# Side-chain recognition between a nanobody and a Streptomyces peptidoglycan binding-like domain

The target, from a Streptomyces peptidoglycan binding-like domain-containing protein: MNIRKPLARLGFVTASVTLAVTAWAAPAQAHPWASWIGYGQPNDSHGVVCFQDLFNDLWWKTGYHPIAEDRIFGPDTDGAIRAFQQWKGLRPDGIVGPATGTALLDETRDNWQGCDYYIPSY

The starting binder, a nanobody (VHH) of 118 residues: QWQLVESGGGLVQAGGSLRLSCTASGFTSTIPVMGWYRQTAGNEREWVAFILIDGNTFYADSVKGRFTISRDNAKNTVYLQMNSLKPEDTAVYYCAALGDDDESRRHWGQGTPVTVSS

Backbone model:
Amino acid sequence: MNIRKPLARLGFVTASVTLAVTAWAAPAQAHPWASWIGYGQPNDSHGVVCFQDLFNDLWWKTGYHPIAEDRIFGPDTDGAIRAFQQWKGLRPDGIVGPATGTALLDETRDNWQGCDYYIPSY
Amino acid sequence: QWQLVESGGGLVQAGGSLRLSCTASGFTSTIPVMGWYRQTAGNEREWVAFILIDGNTFYADSVKGRFTISRDNAKNTVYLQMNSLKPEDTAVYYCAALGDDDESRRHWGQGTPVTVSS
Repeated sequence: MNIRKPLARLGFVTASVTLAVTAWAAPAQAHPWASWIGYGQPNDSHGVVCFQDLFNDLWWKTGYHPIAEDRIFGPDTDGAIRAFQQWKGLRPDGIVGPATGTALLDETRDNWQGCDYYIPSY
Repeated sequence: QWQLVESGGGLVQAGGSLRLSCTASGFTSTIPVMGWYRQTAGNEREWVAFILIDGNTFYADSVKGRFTISRDNAKNTVYLQMNSLKPEDTAVYYCAALGDDDESRRHWGQGTPVTVSS
């Protein structure tokens, strides 16, 4: 028997009606803490390759070209970020923070392949 | 719905040529972007060449001057003429198509192996 308990709340017992809680999937979570991408930013390699992969789903809409999915932030990835930002009407500063990240995830919905955890978003 | 079928891969000696083709089906409209990726064992897929519906072409630096992409819009078919092949061109080549569907994404073929022997 455990002395450390537990739940001191009694609503837990009467919540036999909690069946409604088990019926829904957890909503997607905002990730403002994910590594930012750009010159002078942390550039975590998972975030960088996630941007590169998602950008390559839509590169032709931005007027840019496809880029390497090499996990390395460099001039081609900077250019792609700026082209994406211009296409979305964002400030083209080459920085993927929550505003740019949210716009990217919105454009690539249903094909994130786990990248929603690595791209900053609101 | 989208189906992409590649052909033309195989074994060829260095300096040789191959012509890849890919036919797309299951579309309701003409495909804005068609092209090719390749992948070697243990590495990420890399883009090779793309052609837009208006005829604009894009080539990776590693293939410029050796590869030529073209398309036949009436057949929804893209071609990759690969000349002056090198052992480092050895890869599985994937057809890709990008359309203005609801979720903006790349659609892939199953791949066609190309081996360039020295």

The site on the target combined a helical stretch, bearing the acidic Asp53 and Asp57, the aromatic Trp59 and Trp60, and Lys61, with the loop from Tyr64 to Arg71 and a patch around Glu107, Asp110 and Asn111. Residues are numbered sequentially along each chain, without an antibody scheme.

In the starting binder, Pro32 and Val33 of CDR1, Phe50 and Phe58 of CDR2, and Leu98 of CDR3 gathered around the target's tryptophans. From the framework, Trp47 lay against target Pro66 and Glu44 paired with target Arg71, while CDR3 reached across the polar parts of the site.

All structures and outcomes described here were predicted by computation and, however plausible, have not been verified by experiment.

## 1. F58Y and S104N

The swaps F58Y and S104N were together predicted to be favorable for binding, compared with the starting design. In CDR2, Tyr58 rested against target Trp59 and His65 just as phenylalanine had. In CDR3, Ser104 had hydrogen-bonded to target Lys61. Asn104 kept that bond, touched target Leu58, and bonded to both the side chain and backbone of target Glu107, although binder Arg106 lost its backbone hydrogen bond to target Asp57.

The longer reach of an amide offered a plausible explanation, but this design alone could not separate the swaps. Both were carried forward in what became the current lead.

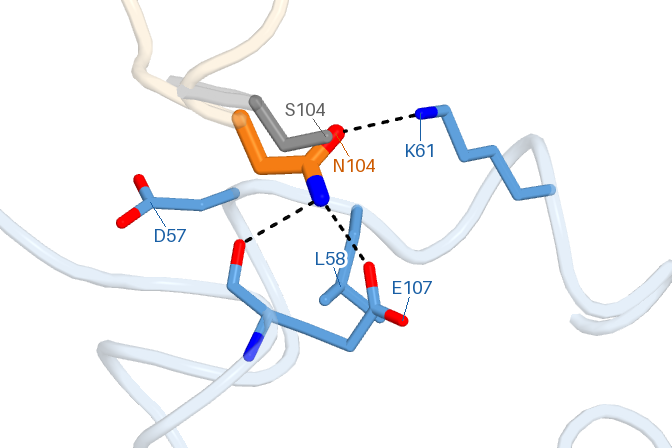
S104N beside target Asp57, Leu58, Lys61 and Glu107, with the old side chain in gray, the new one in orange and target residues in blue. Here and below, any dashes link polar atoms that lie close in one sampled model; the description keeps to bonds found in a majority of the models.

## 2. R106L

After R106L, the binder was expected to bind far more loosely. Arg106, in CDR3, had formed salt bridges with target Asp53, Asp57 and Glu69, hydrogen-bonded to the backbone of Asp53, and lain against Asn56 and Asp57. With leucine, no reliable bound arrangement emerged. A hydrocarbon side chain offers neither charge nor hydrogen bonds, so it probably left this acidic cluster without a partner. Arginine was retained.

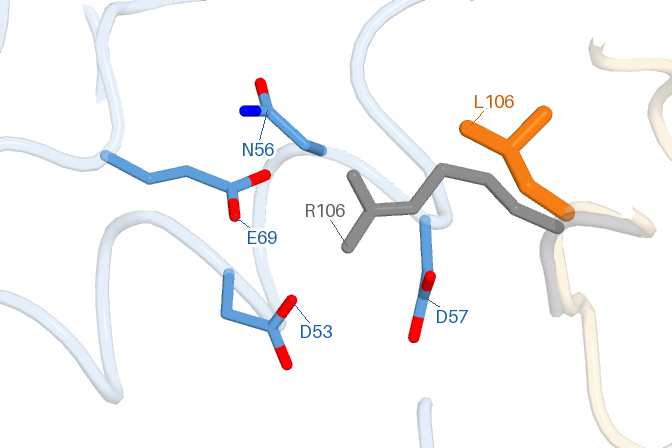
R106L superimposed on the earlier design's pose, with target Asp53, Asn56, Asp57 and Glu69.

## 3. N104H, R105N and R106K

Relative to the current lead, N104H, R105N and R106K made the modelled interaction much weaker. Within CDR3, His104 gave up the asparagine's hydrogen bonds and only grazed target Asp110. Arg105 had rested on target Asn111, whereas Asn105 met target Asp57 and bonded to the backbone of target Arg109. Binder Leu98 also traded contact with target Asp57 for Trp59.

Lys106 stayed paired with target Asp57 but lost Asp53 and Glu69. This suggested that charge alone could not replace arginine's broad guanidinium group, though the neighboring swaps may have shared the blame. None was kept.

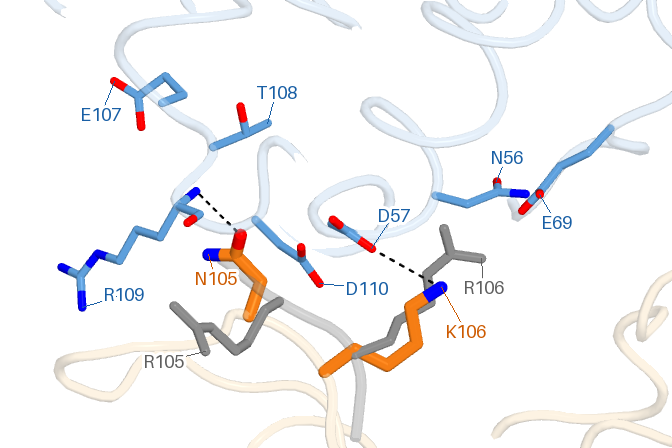
R106K and R105N among target Asn56, Asp57, Glu69, Glu107, Arg109 and Asp110.

## 4. P32M, L52M and R106Q

All told, the design with P32M, L52M and R106Q was predicted to bind far more weakly, and it was set aside. Pro32 in CDR1 had touched target Trp60, Leu52 in CDR2 had touched target Trp59, and Arg106 had engaged the acidic cluster. The new side chains could not be placed with confidence. Neutral glutamine cannot form salt bridges, which might have explained the result whatever the methionines did.

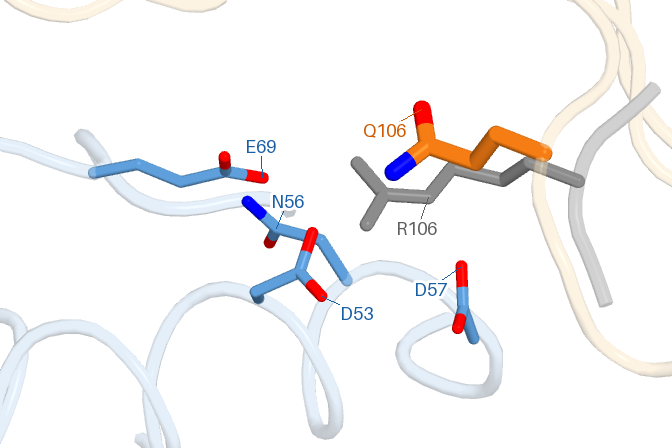
R106Q with target Asp53, Asn56, Asp57 and Glu69.

## 5. L98Y

The L98Y design, set against the current lead, was a stronger binder in the prediction. Leu98, in CDR3, had lain against target Asp57 and Trp60. Tyr98 preserved those contacts, added packing against target Trp59, and hydrogen-bonded to Trp59 and to the backbone of target Asn56.

Tyrosine joins a broad ring to a polar tip, which apparently suited a spot where aromatic surface adjoined available hydrogen-bonding groups. This design became the current lead.

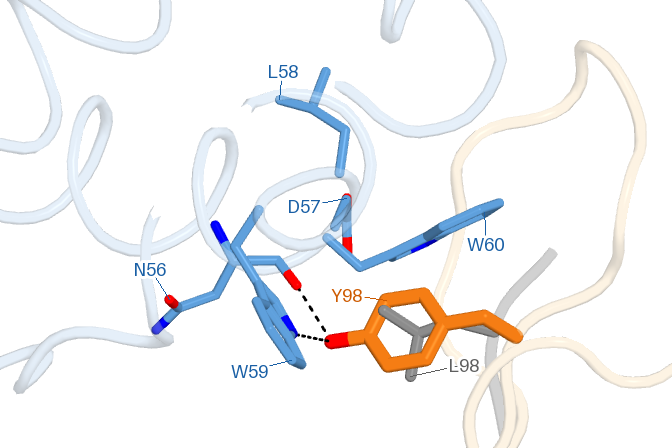
L98Y beside target Asn56, Asp57, Leu58, Trp59 and Trp60.

## 6. I53L

The swap I53L had no appreciable effect on predicted binding. Neither isoleucine nor leucine at this CDR2 position made lasting contact with the target, so exchanging the isomers presumably changed little at the interface. The lead kept Ile53.

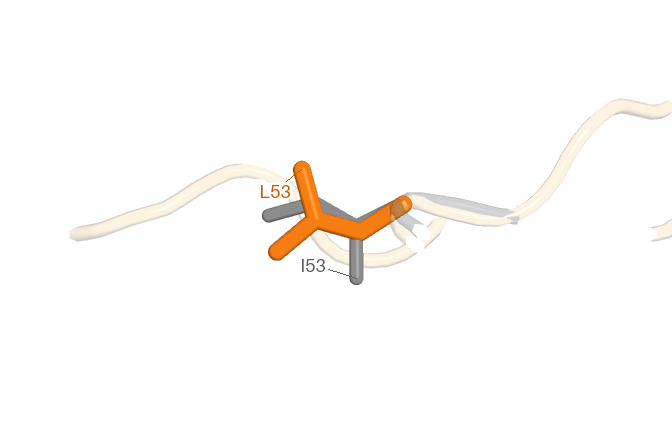
I53L, with no target residue near enough to be drawn.

## 7. V33Y, F50Y and R105H

After V33Y, F50Y and R105H, the binder was expected to hold the target much more loosely. Val33 in CDR1 had fitted against target Trp59 and Trp60, Phe50 in CDR2 against target Trp59 and Pro66, and Arg105 against target Asn111. The altered binder had no dependable position on the target. Crowding by the larger tyrosines was one possible cause and the loss of arginine's charge another. All three swaps were dropped.

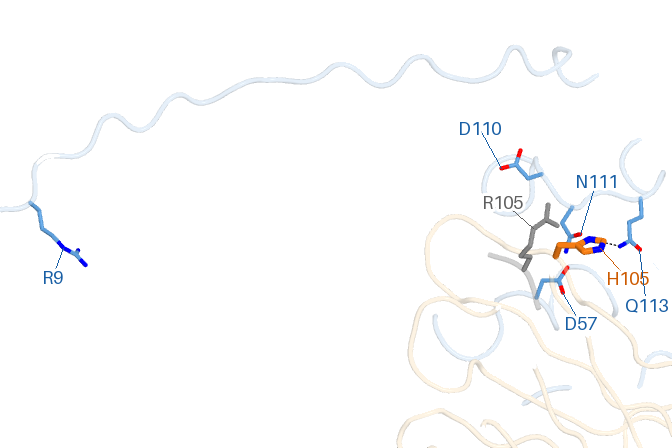
R105H with target Arg9, Asp57, Asp110, Asn111 and Gln113.

## 8. Y98I and N104D

Compared with the current lead, Y98I and N104D weakened the computed interaction, and neither was adopted. Ile98 still met target Asp57 and Trp60 but lacked the tyrosine's hydrogen bonds and its contact with target Trp59. Asp104 made no persistent contact, perhaps because its negative charge was unwelcome beside target Glu107. Binder Arg106 regained its backbone hydrogen bond to target Asp57, which evidently did not make up the difference.

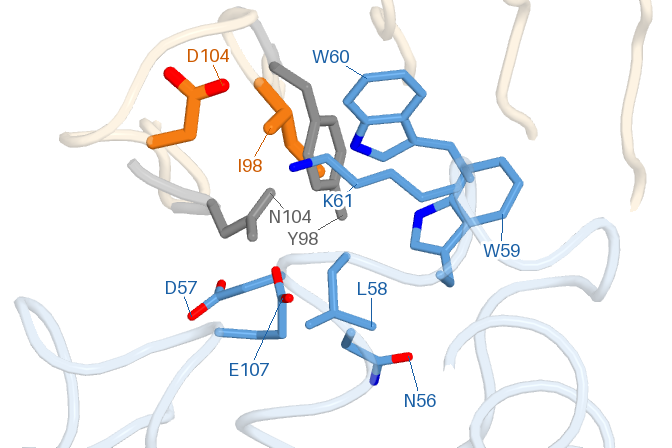
Y98I and N104D with target Asn56, Asp57, Trp59, Trp60, Lys61 and Glu107.

## 9. Y98N and N104S

Overall, the design with Y98N and N104S bound more weakly in the model. Asn98 touched target Trp60 and hydrogen-bonded to the backbone of target Asp57, but lost the tyrosine's links to target Asn56 and Trp59. Ser104 had no steady hold on the target. Both side chains were shorter than those they replaced, and either could have caused the decline. The lead was unchanged.

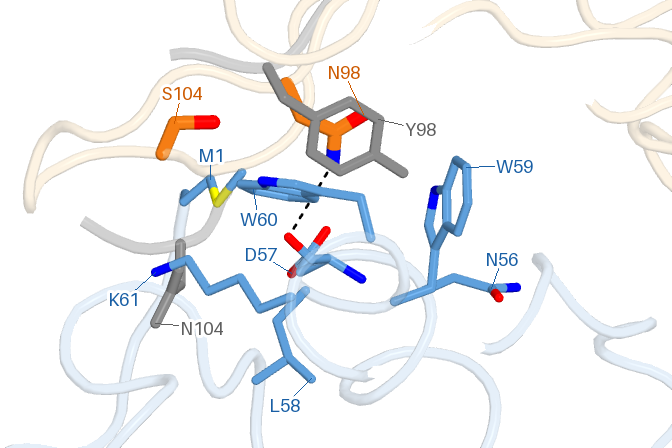
Y98N and N104S with target Asn56, Asp57, Leu58, Trp59, Trp60 and Lys61.

## 10. E103D

Set against the current lead, the E103D design was predicted to be a roughly equivalent binder. Glu103, in CDR3, had only brushed target Glu107 and Asp110, and the shorter Asp103 made no consistent contact. With the charge preserved and so little contact at stake, the swap appeared to matter little, and the lead stayed as it was.

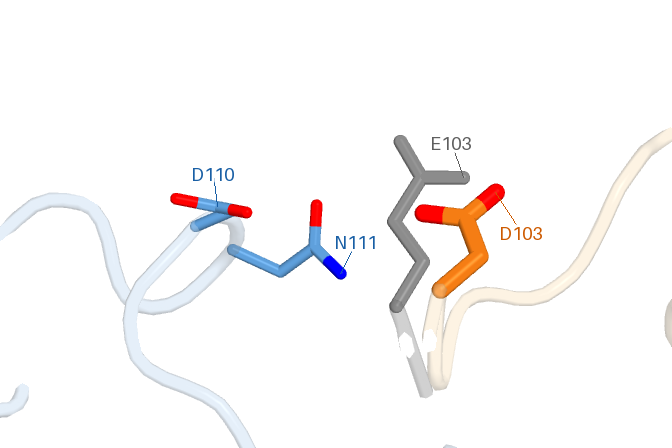
E103D near target Asp110 and Asn111.

## 11. N104S

On its own, N104S was computed to be unfavorable for binding. Serine merely skimmed target Asp57, Lys61 and Glu107, where asparagine had hydrogen-bonded to Lys61 and Glu107 and rested on target Leu58. This reversal isolated position 104 and supported the inference that the amide's reach and hydrogen bonds were useful. It also meant that serine might have accounted for much of the decline in design 9. Asn104 stayed.

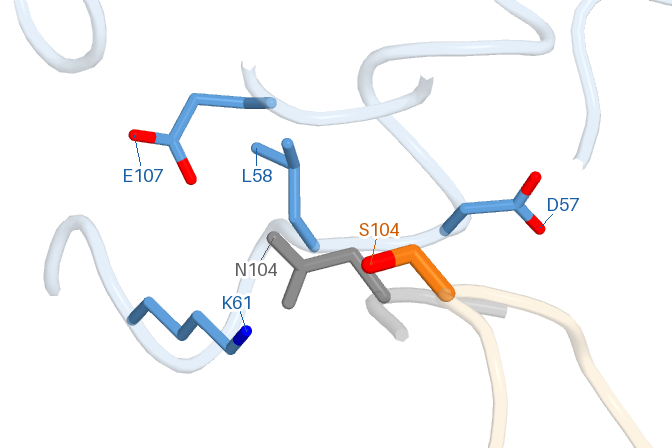
N104S beside target Asp57, Leu58, Lys61 and Glu107.

## 12. F50W

After F50W, much looser binding was predicted. Phe50 had sat against target Trp59 and Pro66, and with tryptophan in its place the model found no convincing complex. Because both side chains are aromatic, size or shape was the likelier problem: the larger indole may not have fitted a space suited to a phenyl ring. The lead kept Phe50.

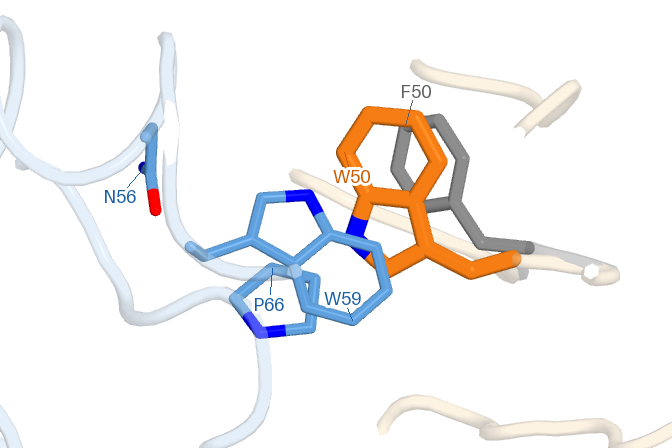
F50W superimposed on the earlier design's pose, with target Asn56, Trp59 and Pro66.

## 13. P32L, L52I and D101I

Relative to the current lead, P32L, L52I and D101I made the predicted interaction weaker. Leu32 still touched target Trp60, and Ile52 still touched target Trp59. In CDR3, however, the backbone of Asp101 had hydrogen-bonded to target Lys61, and Ile101 made no lasting contact. Elsewhere, binder Tyr98 lost its packing against target Trp59, while binder Trp47 gained contact with target His65.

The loss of a backbone bond, along with changes at unedited residues, suggested a shift in how the loops sat. No single swap could be blamed, and none was kept.

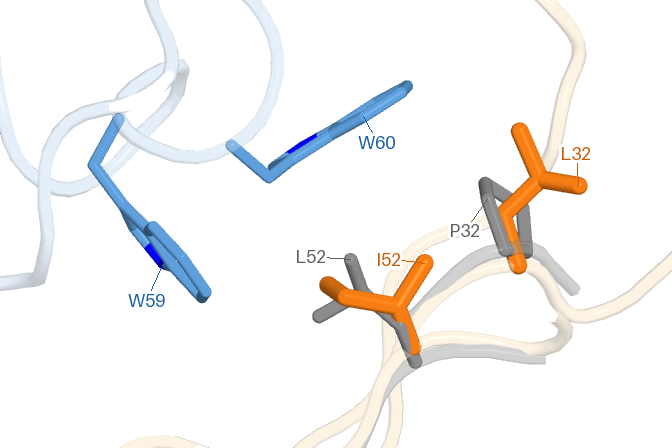
L52I and P32L with target Trp59 and Trp60.

## 14. F50L, Y98R and N104Q

Taken as a whole, the design with F50L, Y98R and N104Q was expected to bind far more weakly, and it was discarded. The swaps removed the ring lying against target Trp59 and Pro66, put a charge where tyrosine had met the target's tryptophans, and lengthened the amide that had bonded to target Lys61 and Glu107. The modelled complex was too uncertain to show which change mattered most.

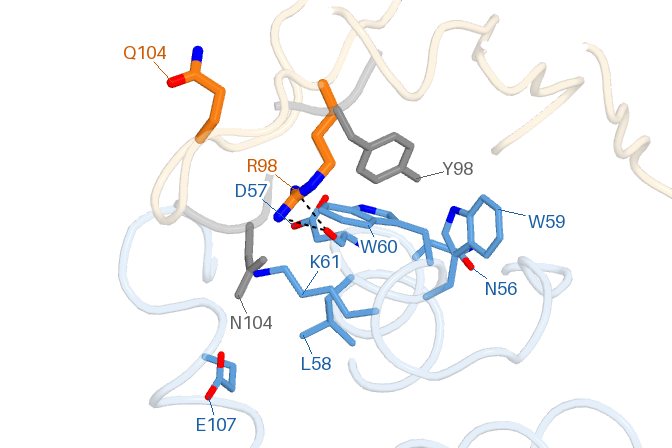
Y98R and N104Q with target Asn56, Asp57, Trp59, Trp60, Lys61 and Glu107.

## 15. P32A, G99L and E103D

The design with P32A, G99L and E103D, set against the current lead, was predicted to be a stronger binder. Ala32 rested on target Trp60 as proline had, and Leu99 in CDR3 only grazed that residue, like the glycine before it. Asp103 gave up faint contacts with target Glu107 and Asp110.

These contacts did not explain the gain. E103D alone had been neutral, which hinted at the other swaps or the combination, possibly acting through loop flexibility. All three were carried into the new lead.

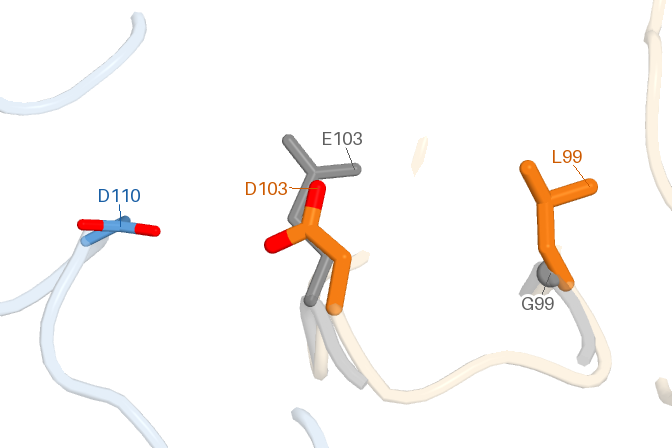
E103D and G99L with target Asp110.

## 16. R105D and R106H

The pair R105D and R106H was modelled as highly unfavorable for binding and was not adopted. Asp105 scarcely reached target Asn111, and His106 only skimmed target Asn56 and Asp57, with none of arginine's salt bridges. The binder's Trp47, Asp101 and Asn104 also lost their respective contacts with target Ile67, Lys61 and Leu58. Removing positive charges and adding a negative one probably made CDR3 a poor match for this acidic surface.

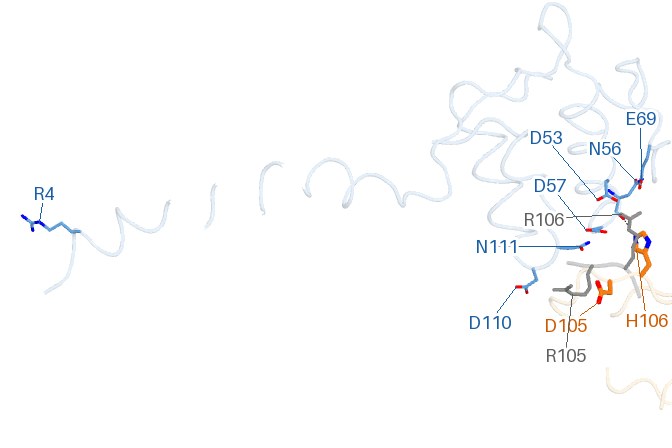
R106H and R105D with target Asp53, Asn56, Asp57, Glu69, Asp110 and Asn111.

## 17. Y98F, D100M and R105D

After Y98F, D100M and R105D, the binder was expected to bind far more loosely, and no trustworthy bound structure emerged. Phenylalanine lacked the hydroxyl that had presumably linked Tyr98 to target Asn56 and Trp59. Asp100, also in CDR3, had made only glancing contact with target Trp60, while R105D reversed the charge beside target Asn111. The missing hydroxyl and the charge reversal were both plausible causes, though neither was isolated. The lead stood.

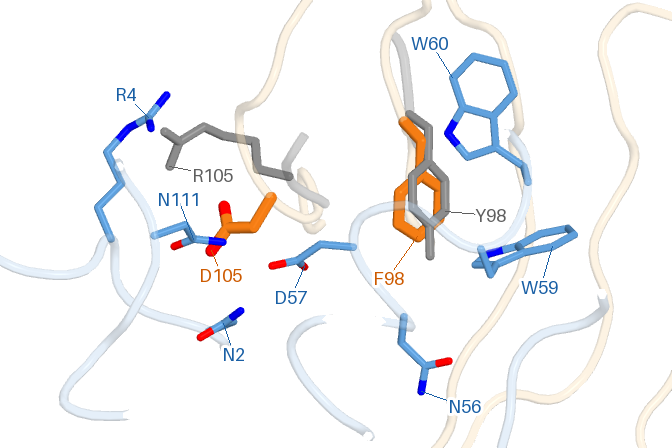
Y98F and R105D superimposed on the earlier design's pose, with target Asn56, Asp57, Trp59, Trp60 and Asn111.

## 18. T30I

Relative to the current lead, T30I left the computed interaction neither clearly stronger nor weaker. This CDR1 position had no sustained contact with the target before or after, so the added hydrophobic surface probably found no partner. Thr30 was retained.

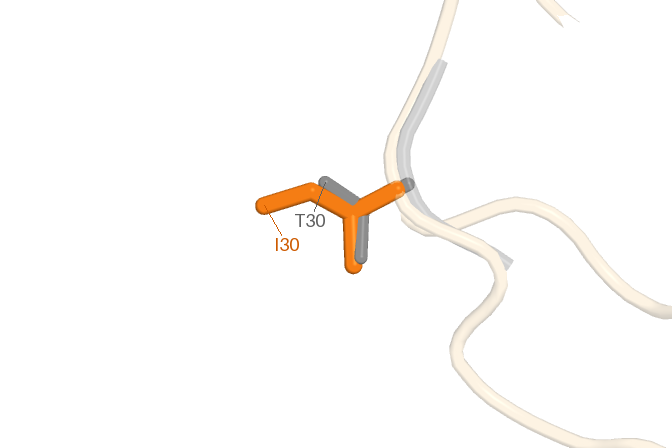
T30I, with no target residue close enough to be shown.

## The final design and what the predictions favored

Design 15 was the best overall and was predicted to bind far better than the starting nanobody. It carried P32A, F58Y, L98Y, G99L, E103D and S104N.

Its sequence: QWQLVESGGGLVQAGGSLRLSCTASGFTSTIAVMGWYRQTAGNEREWVAFILIDGNTYYADSVKGRFTISRDNAKNTVYLQMNSLKPEDTAVYYCAAYLDDDDNRRHWGQGTPVTVSS

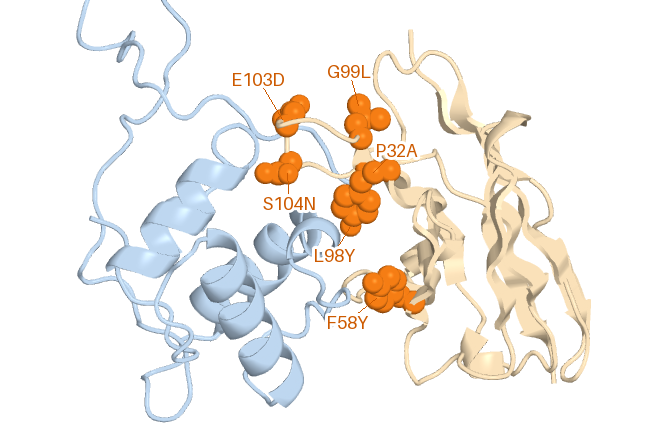
The whole final complex, with the target in pale blue, the binder in pale orange and side chains that differ from the start as orange spheres.

The predictions favored a CDR3 with arginine at 106 to engage target Asp53, Asp57 and Glu69, tyrosine at 98 to combine packing and hydrogen bonding around the target's tryptophans, and asparagine at 104 to bridge target Lys61 and Glu107. In CDR2, they preferred phenylalanine to tryptophan at 50, against target Trp59 and Pro66. Each of these preferences was supported by a single swap.

Around that core, the binder's Ala32, Val33, Leu52 and Tyr58 covered the target's tryptophans, its Glu44 and Trp47 held the adjacent loop, and its Arg105 met target Asn111, although their separate contributions were untested. Single swaps at binder positions 30, 53 and 103 made little difference.

The predictions argued against replacing Arg106, enlarging Phe50 or shortening Asn104 to serine. Less certainly, because those swaps came in combinations, they also disfavored a bulky residue at binder position 33 and acidic side chains at 104 or 105.